# Fitting a nanobody to Streptomyces MutT

The starting design is a 113-residue nanobody that sits against the strands of Streptomyces MutT, reaching a neighboring helix and the N-terminal loop. Structures and binding effects here are all computed, so read each outcome as a prediction rather than a measurement.

The target: MSRPRIRVAAYVIRRREGAELLVFDHVGMADAGTQVPAGGVEPDEELSRAVLREVAEETGLLTAGVVRPVAVDERPHPRTRQPRTTTFFLLRAPEDTPDAWVHRVRGDGEDAGLTFACRFEALPLRRPLADAQDAWLGNLEL

The starting nanobody: QVQLQESGGGLVQPGGSLRLSCAASGTISDESFLGWYRQAPGKERELVASIYGLGYPLYAESVEGRFTISRDNVKNTLYLQMNSLKPEDTAMYYCRDISTGSWGQGTQVTVSS

Backbone model:
């Protein structure tokens, strides 16, 4: 059996009146669906560093802090069926983080050069996320 | 490369207890993410319990309240205490370094009268 790709995903939470989740949409690609920051772990990279790097690259947010993992997801890639192990982390963002912004994705990954519309969405979500990324929100201890 | 070696499996009656150990040959950092998986015949390997750093255990719903994961960083050892064992806990149990994807060789647990 092929070795699974090791990945991370971020539940970045800002707390104001209630808990809000950082999500993004692809500008110009509505069919991609709403997502949380996620991506592959690089060789010799700690998972906590990988999740911070993905948040920074995909959203530009540098002020979130890692709290803890909340789930390990073994579901394969929905289209390619590539085996994956994705660790979902709880991160906290400052209350004064902007409510919404547009970010041009950095780095040299698959999403480099794309534009993401980032925002905080109140929990509970009204719509599901792409790739069932909302599957583990119930594990948050808010 | 960290190598992982499980031990402590065996045959036990329903309601019994076992403690699994996983010895690591390399250094386990305070940011390591380690876990126990199991695979019953004809089923996919599933996560049973995991522990991040020095705390934050996660458990599969089927074992919560019965199993306890822990680690000893001085001995570079991960443990799984399994209480109130049921026949459906019968499986090969694997230690895994989730951060790297590395697997141990497995230890068999059989719960049968």
């Amino acid at each position: 059996m092929s070795r699974p790709r090791i990945r991370v995903a971020a539940y970045v939470i800002r707390r104001r009146e209630g808990a809000e989740l950082l999500v993004f949409d692809h500008v110009g690609m509505a069919d991609a669906g709403t997502q949380v920051p996620a991506g592959g772990v690089e060789p010799d990279e700690e998972l906590s560093r990988a999740v911070l790097r993905e948040v920074a690259e995909e959203t530009g947010l540098l002020t979130a802090g890692v709290v803890r993992p909340v789930a390990v997801d073994e579901r394969p890639h929905p289209r390619t069926r590539q085996p994956r192990t994705t660790t979902f982390f709880l991160l906290r963002a400052p209350e004064d983080t902007p409510d919404a912004w547009v970010h041009r994705v950095r780095g040299d990954g698959e999403d480099a050069g794309l534009t993401f519309a980032c925002r905080f969405e109140a929990l509970p979500l009204r719509r599901p996320l792409a790739d069932a990324q909302d599957a583990w929100l119930g594990n948050l201890e808010l | 490369q960290v190598q992982l070696q499980e031990s402590g499996g065996g045959l036990v009656q329903p309601g019994g207890s076992l403690r699994l150990s996983c010895a690591a040959s390399g250094t386990i950092s305070d940011e390591s993410f380690l876990g126990w998986y199991r695979q019953a015949p004809g089923k996919e390997r599933e996560l049973v319990a995991s522990i991040y750093g020095l705390g934050y255990p996660l458990y599969a719903e089927s074992v919560e309240g019965r199993f306890t994961i822990s680690r000893d960083n001085v001995k570079n050892t991960l443990y799984l205490q399994m209480n109130s064992l049921k026949p459906e806990d019968t499986a090969m149990y694997y230690c895994r370094d989730i951060s790297t994807g590395s697997w141990g060789q497995g230890t068999q647990v059989t719960v049968s009268s």

Numbering runs sequentially along each chain, with no antibody scheme. The binder's Phe33, Tyr52, Leu58 and Ile98 cover a hydrophobic patch that includes the target's Pro69, Val70, Val72 and Phe89. Nearby, the binder's Tyr37 and Arg96 hold the target's Glu74. Each design makes one substitution in the reference, meaning the best design so far.

## 1. Gly101Gln

Should we worry that Gly101Gln might wreck binding? Yes, predicted binding falls sharply. Gly101, in CDR3, only grazes the target's Ile6. With glutamine the complex has no reliable pose, so the contacts cannot tell us why.

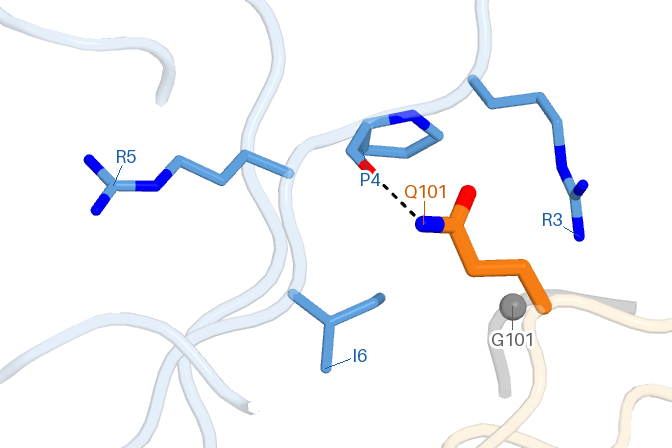
Gly101Gln near the target's Arg3, Pro4 and Ile6, with the old side chain gray, the new one orange and target residues blue. Here and below, any dashes link polar atoms that lie close in one sampled model; the text follows the consensus of the predictions, so the two can differ.

## 2. Ser99Met

True or false: Ser99Met costs the binder some of its grip. True, the predicted loss is large. This CDR3 serine rests against the target's Leu47. Methionine might seem a natural partner for leucine, but no dependable pose emerges, perhaps because the longer side chain lacks room.

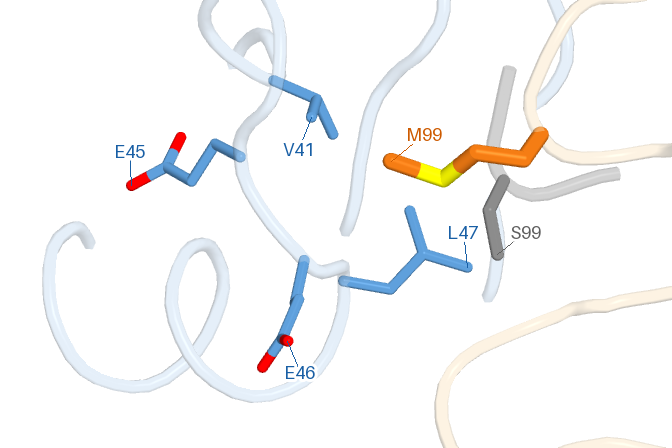
Ser99Met beside the target's Glu46 and Leu47.

## 3. Tyr56Val

Is binding lost with Tyr56Val? Yes, it is predicted to decline steeply. In CDR2, Tyr56 lies against the target's Arg68, and aromatic rings make good partners for arginine. Valine has neither the ring nor the reach, which may be why the binder's placement becomes uncertain.

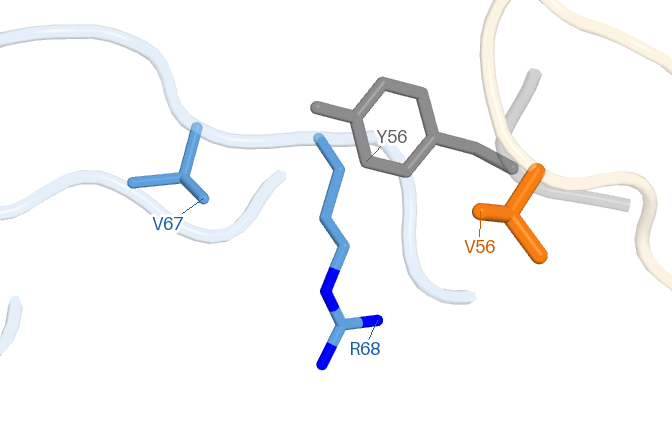
Tyr56Val with the target's Val67 and Arg68.

## 4. Gly101Arg

Say we put Gly101Arg into the binder: gain, loss or no real change? A large predicted loss. Glycine's light touch on the target's Ile6 gives way to a complex with no settled pose. A positive charge near the target's Arg3 could be unwelcome, but neutral glutamine also fares badly, so repulsion cannot be the whole story.

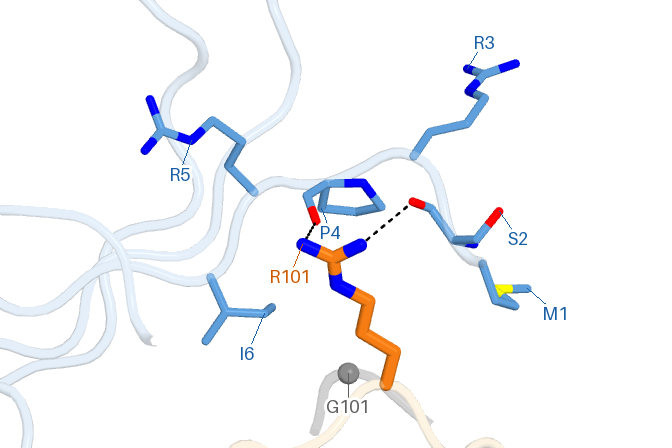
Gly101Arg alongside the target's Met1 through Ile6.

## 5. Tyr52Val

Is there reason to fear Tyr52Val? Yes, binding is predicted to be much worse. This CDR2 tyrosine leans on the target's Pro69 and Phe89. Valine is probably too small to cover them, and the binder no longer docks convincingly.

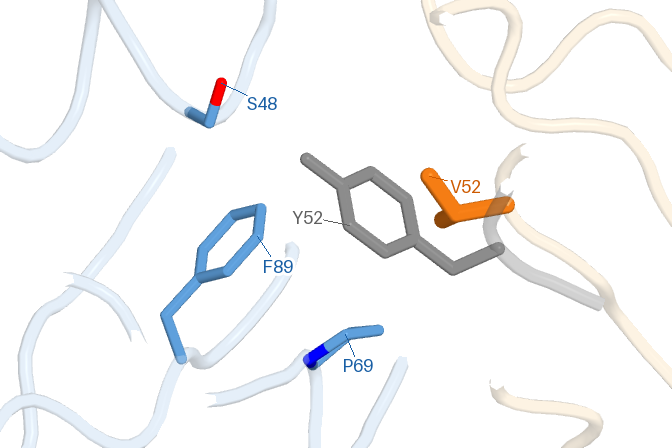
Tyr52Val facing the target's Ser48, Pro69 and Phe89.

## 6. Glu31Lys

True or false: Glu31Lys weakens binding. False, predicted binding is about the same. In CDR1, Glu31 hydrogen-bonds to the target's Ser48 but sits close to the like-charged Glu46. Lysine only brushes both, so relief from repulsion may offset the lost bond. The reference keeps its glutamate.

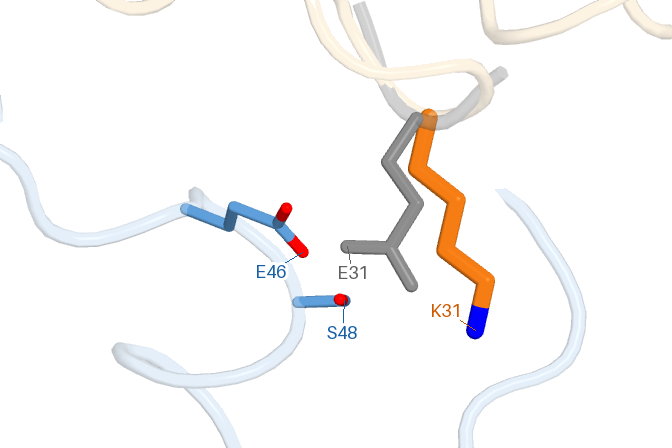
Glu31Lys next to the target's Glu46 and Ser48.

## 7. Glu31Asn

Does Glu31Asn give up binding? Yes, a great deal in the prediction. Asparagine removes the charge near the target's Glu46 and could in principle still bond to Ser48, yet no trustworthy pose results. Since lysine is tolerated without that bond, the contacts leave this unexplained.

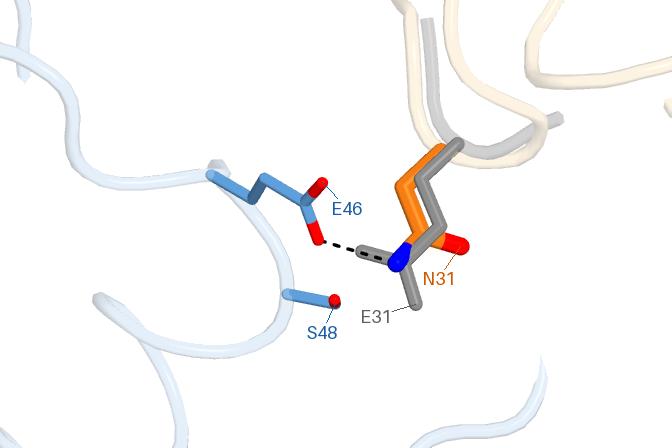
Glu31Asn near the target's Glu46 and Ser48.

## 8. Arg96Thr

Suppose the binder carries Arg96Thr: gain, loss or little change? A predicted loss. Arg96, in CDR3, forms a salt bridge with the target's Glu74 and both hydrogen-bonds to and presses against Thr85. Short, neutral threonine makes no lasting contact. The binder's Arg45 and Trp103 pick up the target's Met1, apparently too little to compensate.

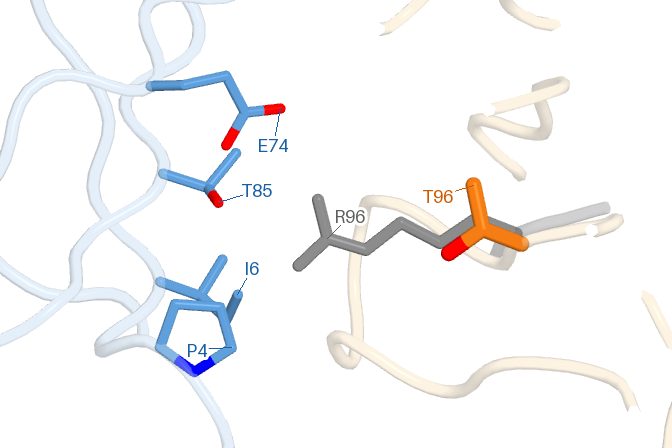
Arg96Thr with the target's Glu74 and Thr85.

## 9. Phe33Leu

Should Phe33Leu make us nervous about binding? No, it is predicted to improve binding greatly. In CDR1, Phe33 touches the target's Leu47, Pro69, Val72 and Thr87. Leucine keeps only Leu47 and Thr87, while the binder's Ser29 gains a hydrogen bond to the target's Glu46. The loop may settle more comfortably, though that is an inference. This design becomes the reference.

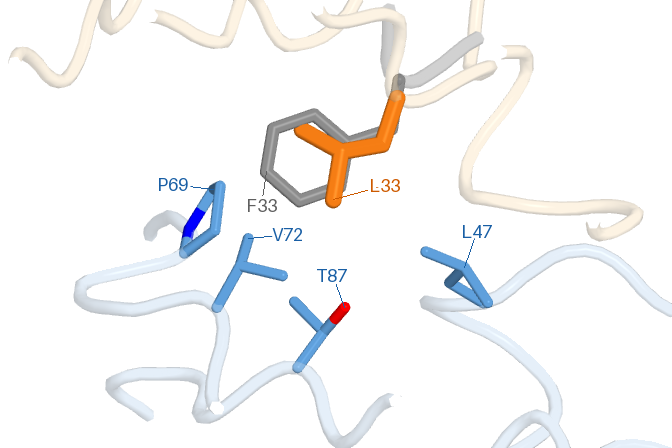
Phe33Leu among the target's Leu47, Pro69, Val72 and Thr87.

## 10. Ser50Ile

True or false: Ser50Ile takes away some binding. True, and the predicted drop is severe. Ser50, in CDR2, scarcely meets the target's Val72, whereas isoleucine packs against it. However, the binder's framework Leu47 loses Val72, and its Leu58 loses the target's Ala71. The added bulk seems to displace useful neighbors.

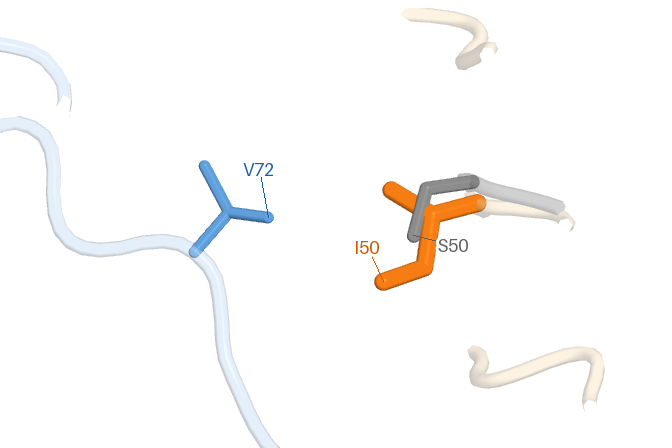
Ser50Ile opposite the target's Val72.

## 11. Tyr52Leu

Does binding suffer with Tyr52Leu? Yes, the modeled decline is large. Leucine keeps tyrosine's contact with the target's Pro69 but misses Phe89. The binder's Tyr56 and Leu58 also come onto Pro69, and its Glu31 loses the bond to the target's Ser48. As with valine, an aliphatic side chain seems a poor stand-in for the ring.

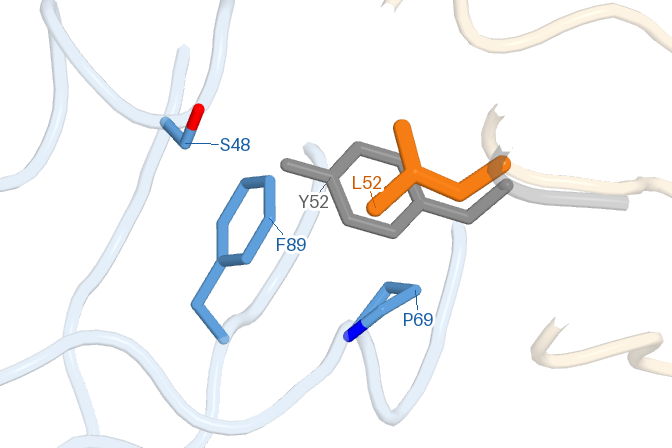
Tyr52Leu by the target's Ser48, Pro69 and Phe89.

## 12. Tyr52Trp

Say we build in Tyr52Trp: gain, loss or neither? A predicted gain. Tryptophan retains the target's Pro69 and Phe89 and extends to Ser48, Val66 and Arg68. Together with the valine and leucine results, this suggests a site that rewards a broad aromatic surface. Trp52 joins Leu33 in the new reference.

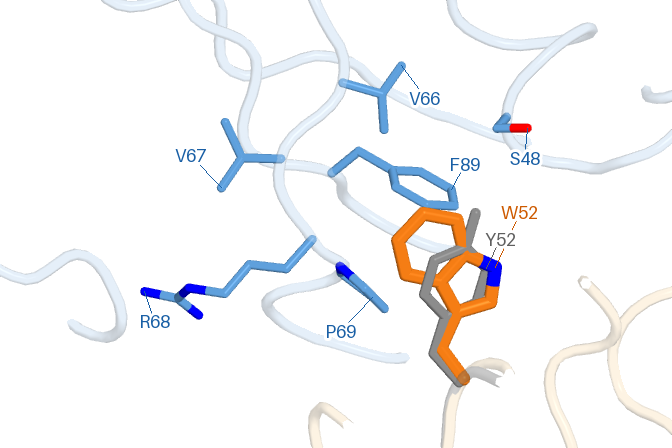
Tyr52Trp amid the target's Ser48, Val66, Arg68, Pro69 and Phe89.

## 13. Tyr56Ile

Might Tyr56Ile spoil binding? Yes, binding is predicted to worsen. Tyrosine's contact with the target's Arg68 disappears, and isoleucine finds no stable partner. The binder's Leu58 also slips off the target's Ala71. Both branched replacements suggest that hydrophobicity alone is not enough here.

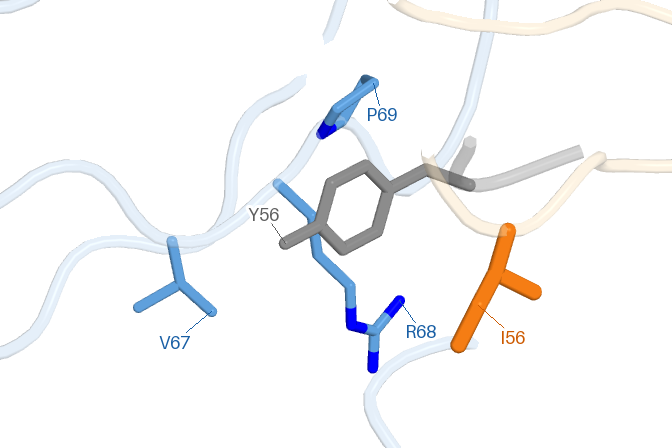
Tyr56Ile near the target's Val67, Arg68 and Pro69.

## 14. Leu33Tyr

True or false: Leu33Tyr comes at a cost in binding. False, predicted binding holds roughly level. Tyrosine keeps the target's Leu47 and Thr87 and regains Pro69 and Val72, while the binder's Leu58 loses the target's Ala71. So a ring can fit. Tyrosine touches the same residues as the original phenylalanine, and those contacts do not explain why phenylalanine fares worse. Leu33 stays.

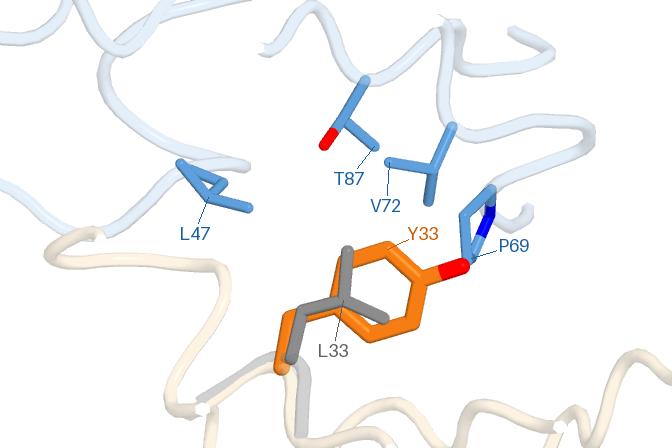
Leu33Tyr against the target's Leu47, Pro69, Val72 and Thr87.

## 15. Ser102Asn

Is any binding lost with Ser102Asn? No, it is predicted to be essentially preserved. This CDR3 serine just skims the target's Arg3, and asparagine has no consistent contact. The position appears peripheral, and the reference is unchanged.

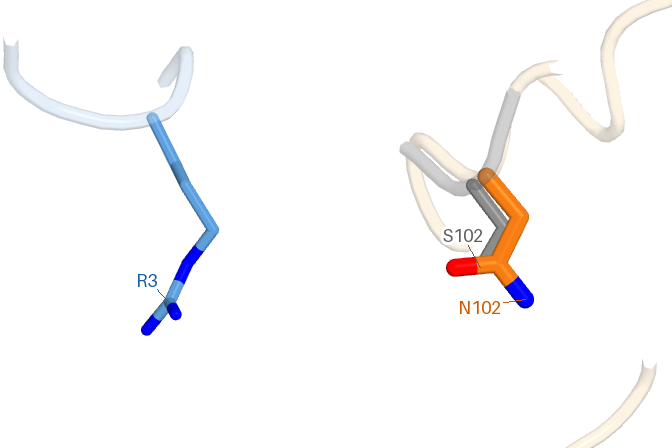
Ser102Asn beside the target's Arg3.

## 16. Gly101Asp

Imagine the binder with Gly101Asp: gain, loss or no real change? A gain, as modeled. Where glycine merely grazes the target's Ile6, aspartate packs against Pro4 and Ile6 and engages Arg3 through a salt bridge and a backbone hydrogen bond. Its short, acidic side chain plausibly suits this basic stretch in a way that glutamine and arginine do not. Asp101 is carried forward.

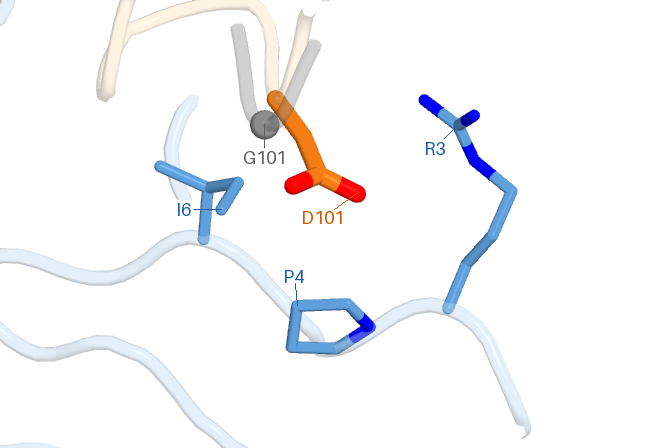
Gly101Asp with the target's Arg3, Pro4 and Ile6.

## What this target wants

The best design is Phe33Leu/Tyr52Trp/Gly101Asp, with a confidently modeled interface and much better predicted binding than the start.

Its sequence: QVQLQESGGGLVQPGGSLRLSCAASGTISDESLLGWYRQAPGKERELVASIWGLGYPLYAESVEGRFTISRDNVKNTLYLQMNSLKPEDTAMYYCRDISTDSWGQGTQVTVSS

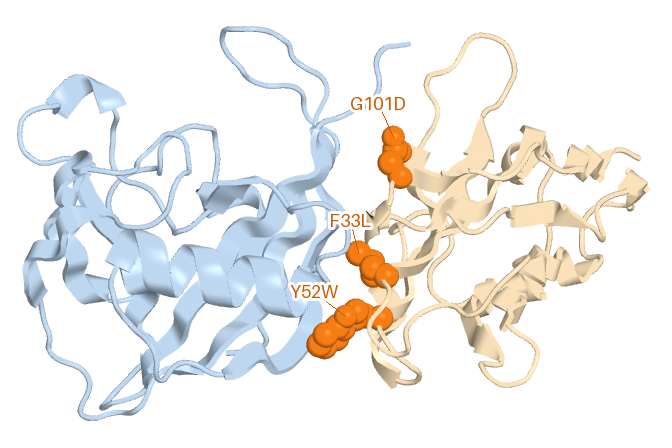
The final complex, with the target pale blue, the binder pale orange and the side chains that differ from the start as orange spheres.

The predictions favor a hydrophobic center with aromatic residues in CDR2: tryptophan at binder position 52 over the target's Pro69 and Phe89, and tyrosine at 56 against Arg68. At binder position 33, facing the target's Leu47 and Thr87, leucine and tyrosine do about equally well. The binder's Leu47, Leu58 and Ile98 complete the packing, though they are never varied.

Around that center, the predictions favor two salt bridges, from the binder's Arg96 to the target's Glu74 and from the binder's Asp101 to the target's Arg3. Binder position 31 accepts glutamate or lysine, and 102 serine or asparagine.

In the binder, they argue against swapping the rings at 52 and 56 for branched aliphatic side chains, enlarging the serines at 50 and 99 into bulky hydrophobes, or using asparagine at 31, threonine at 96, or glutamine or arginine at 101.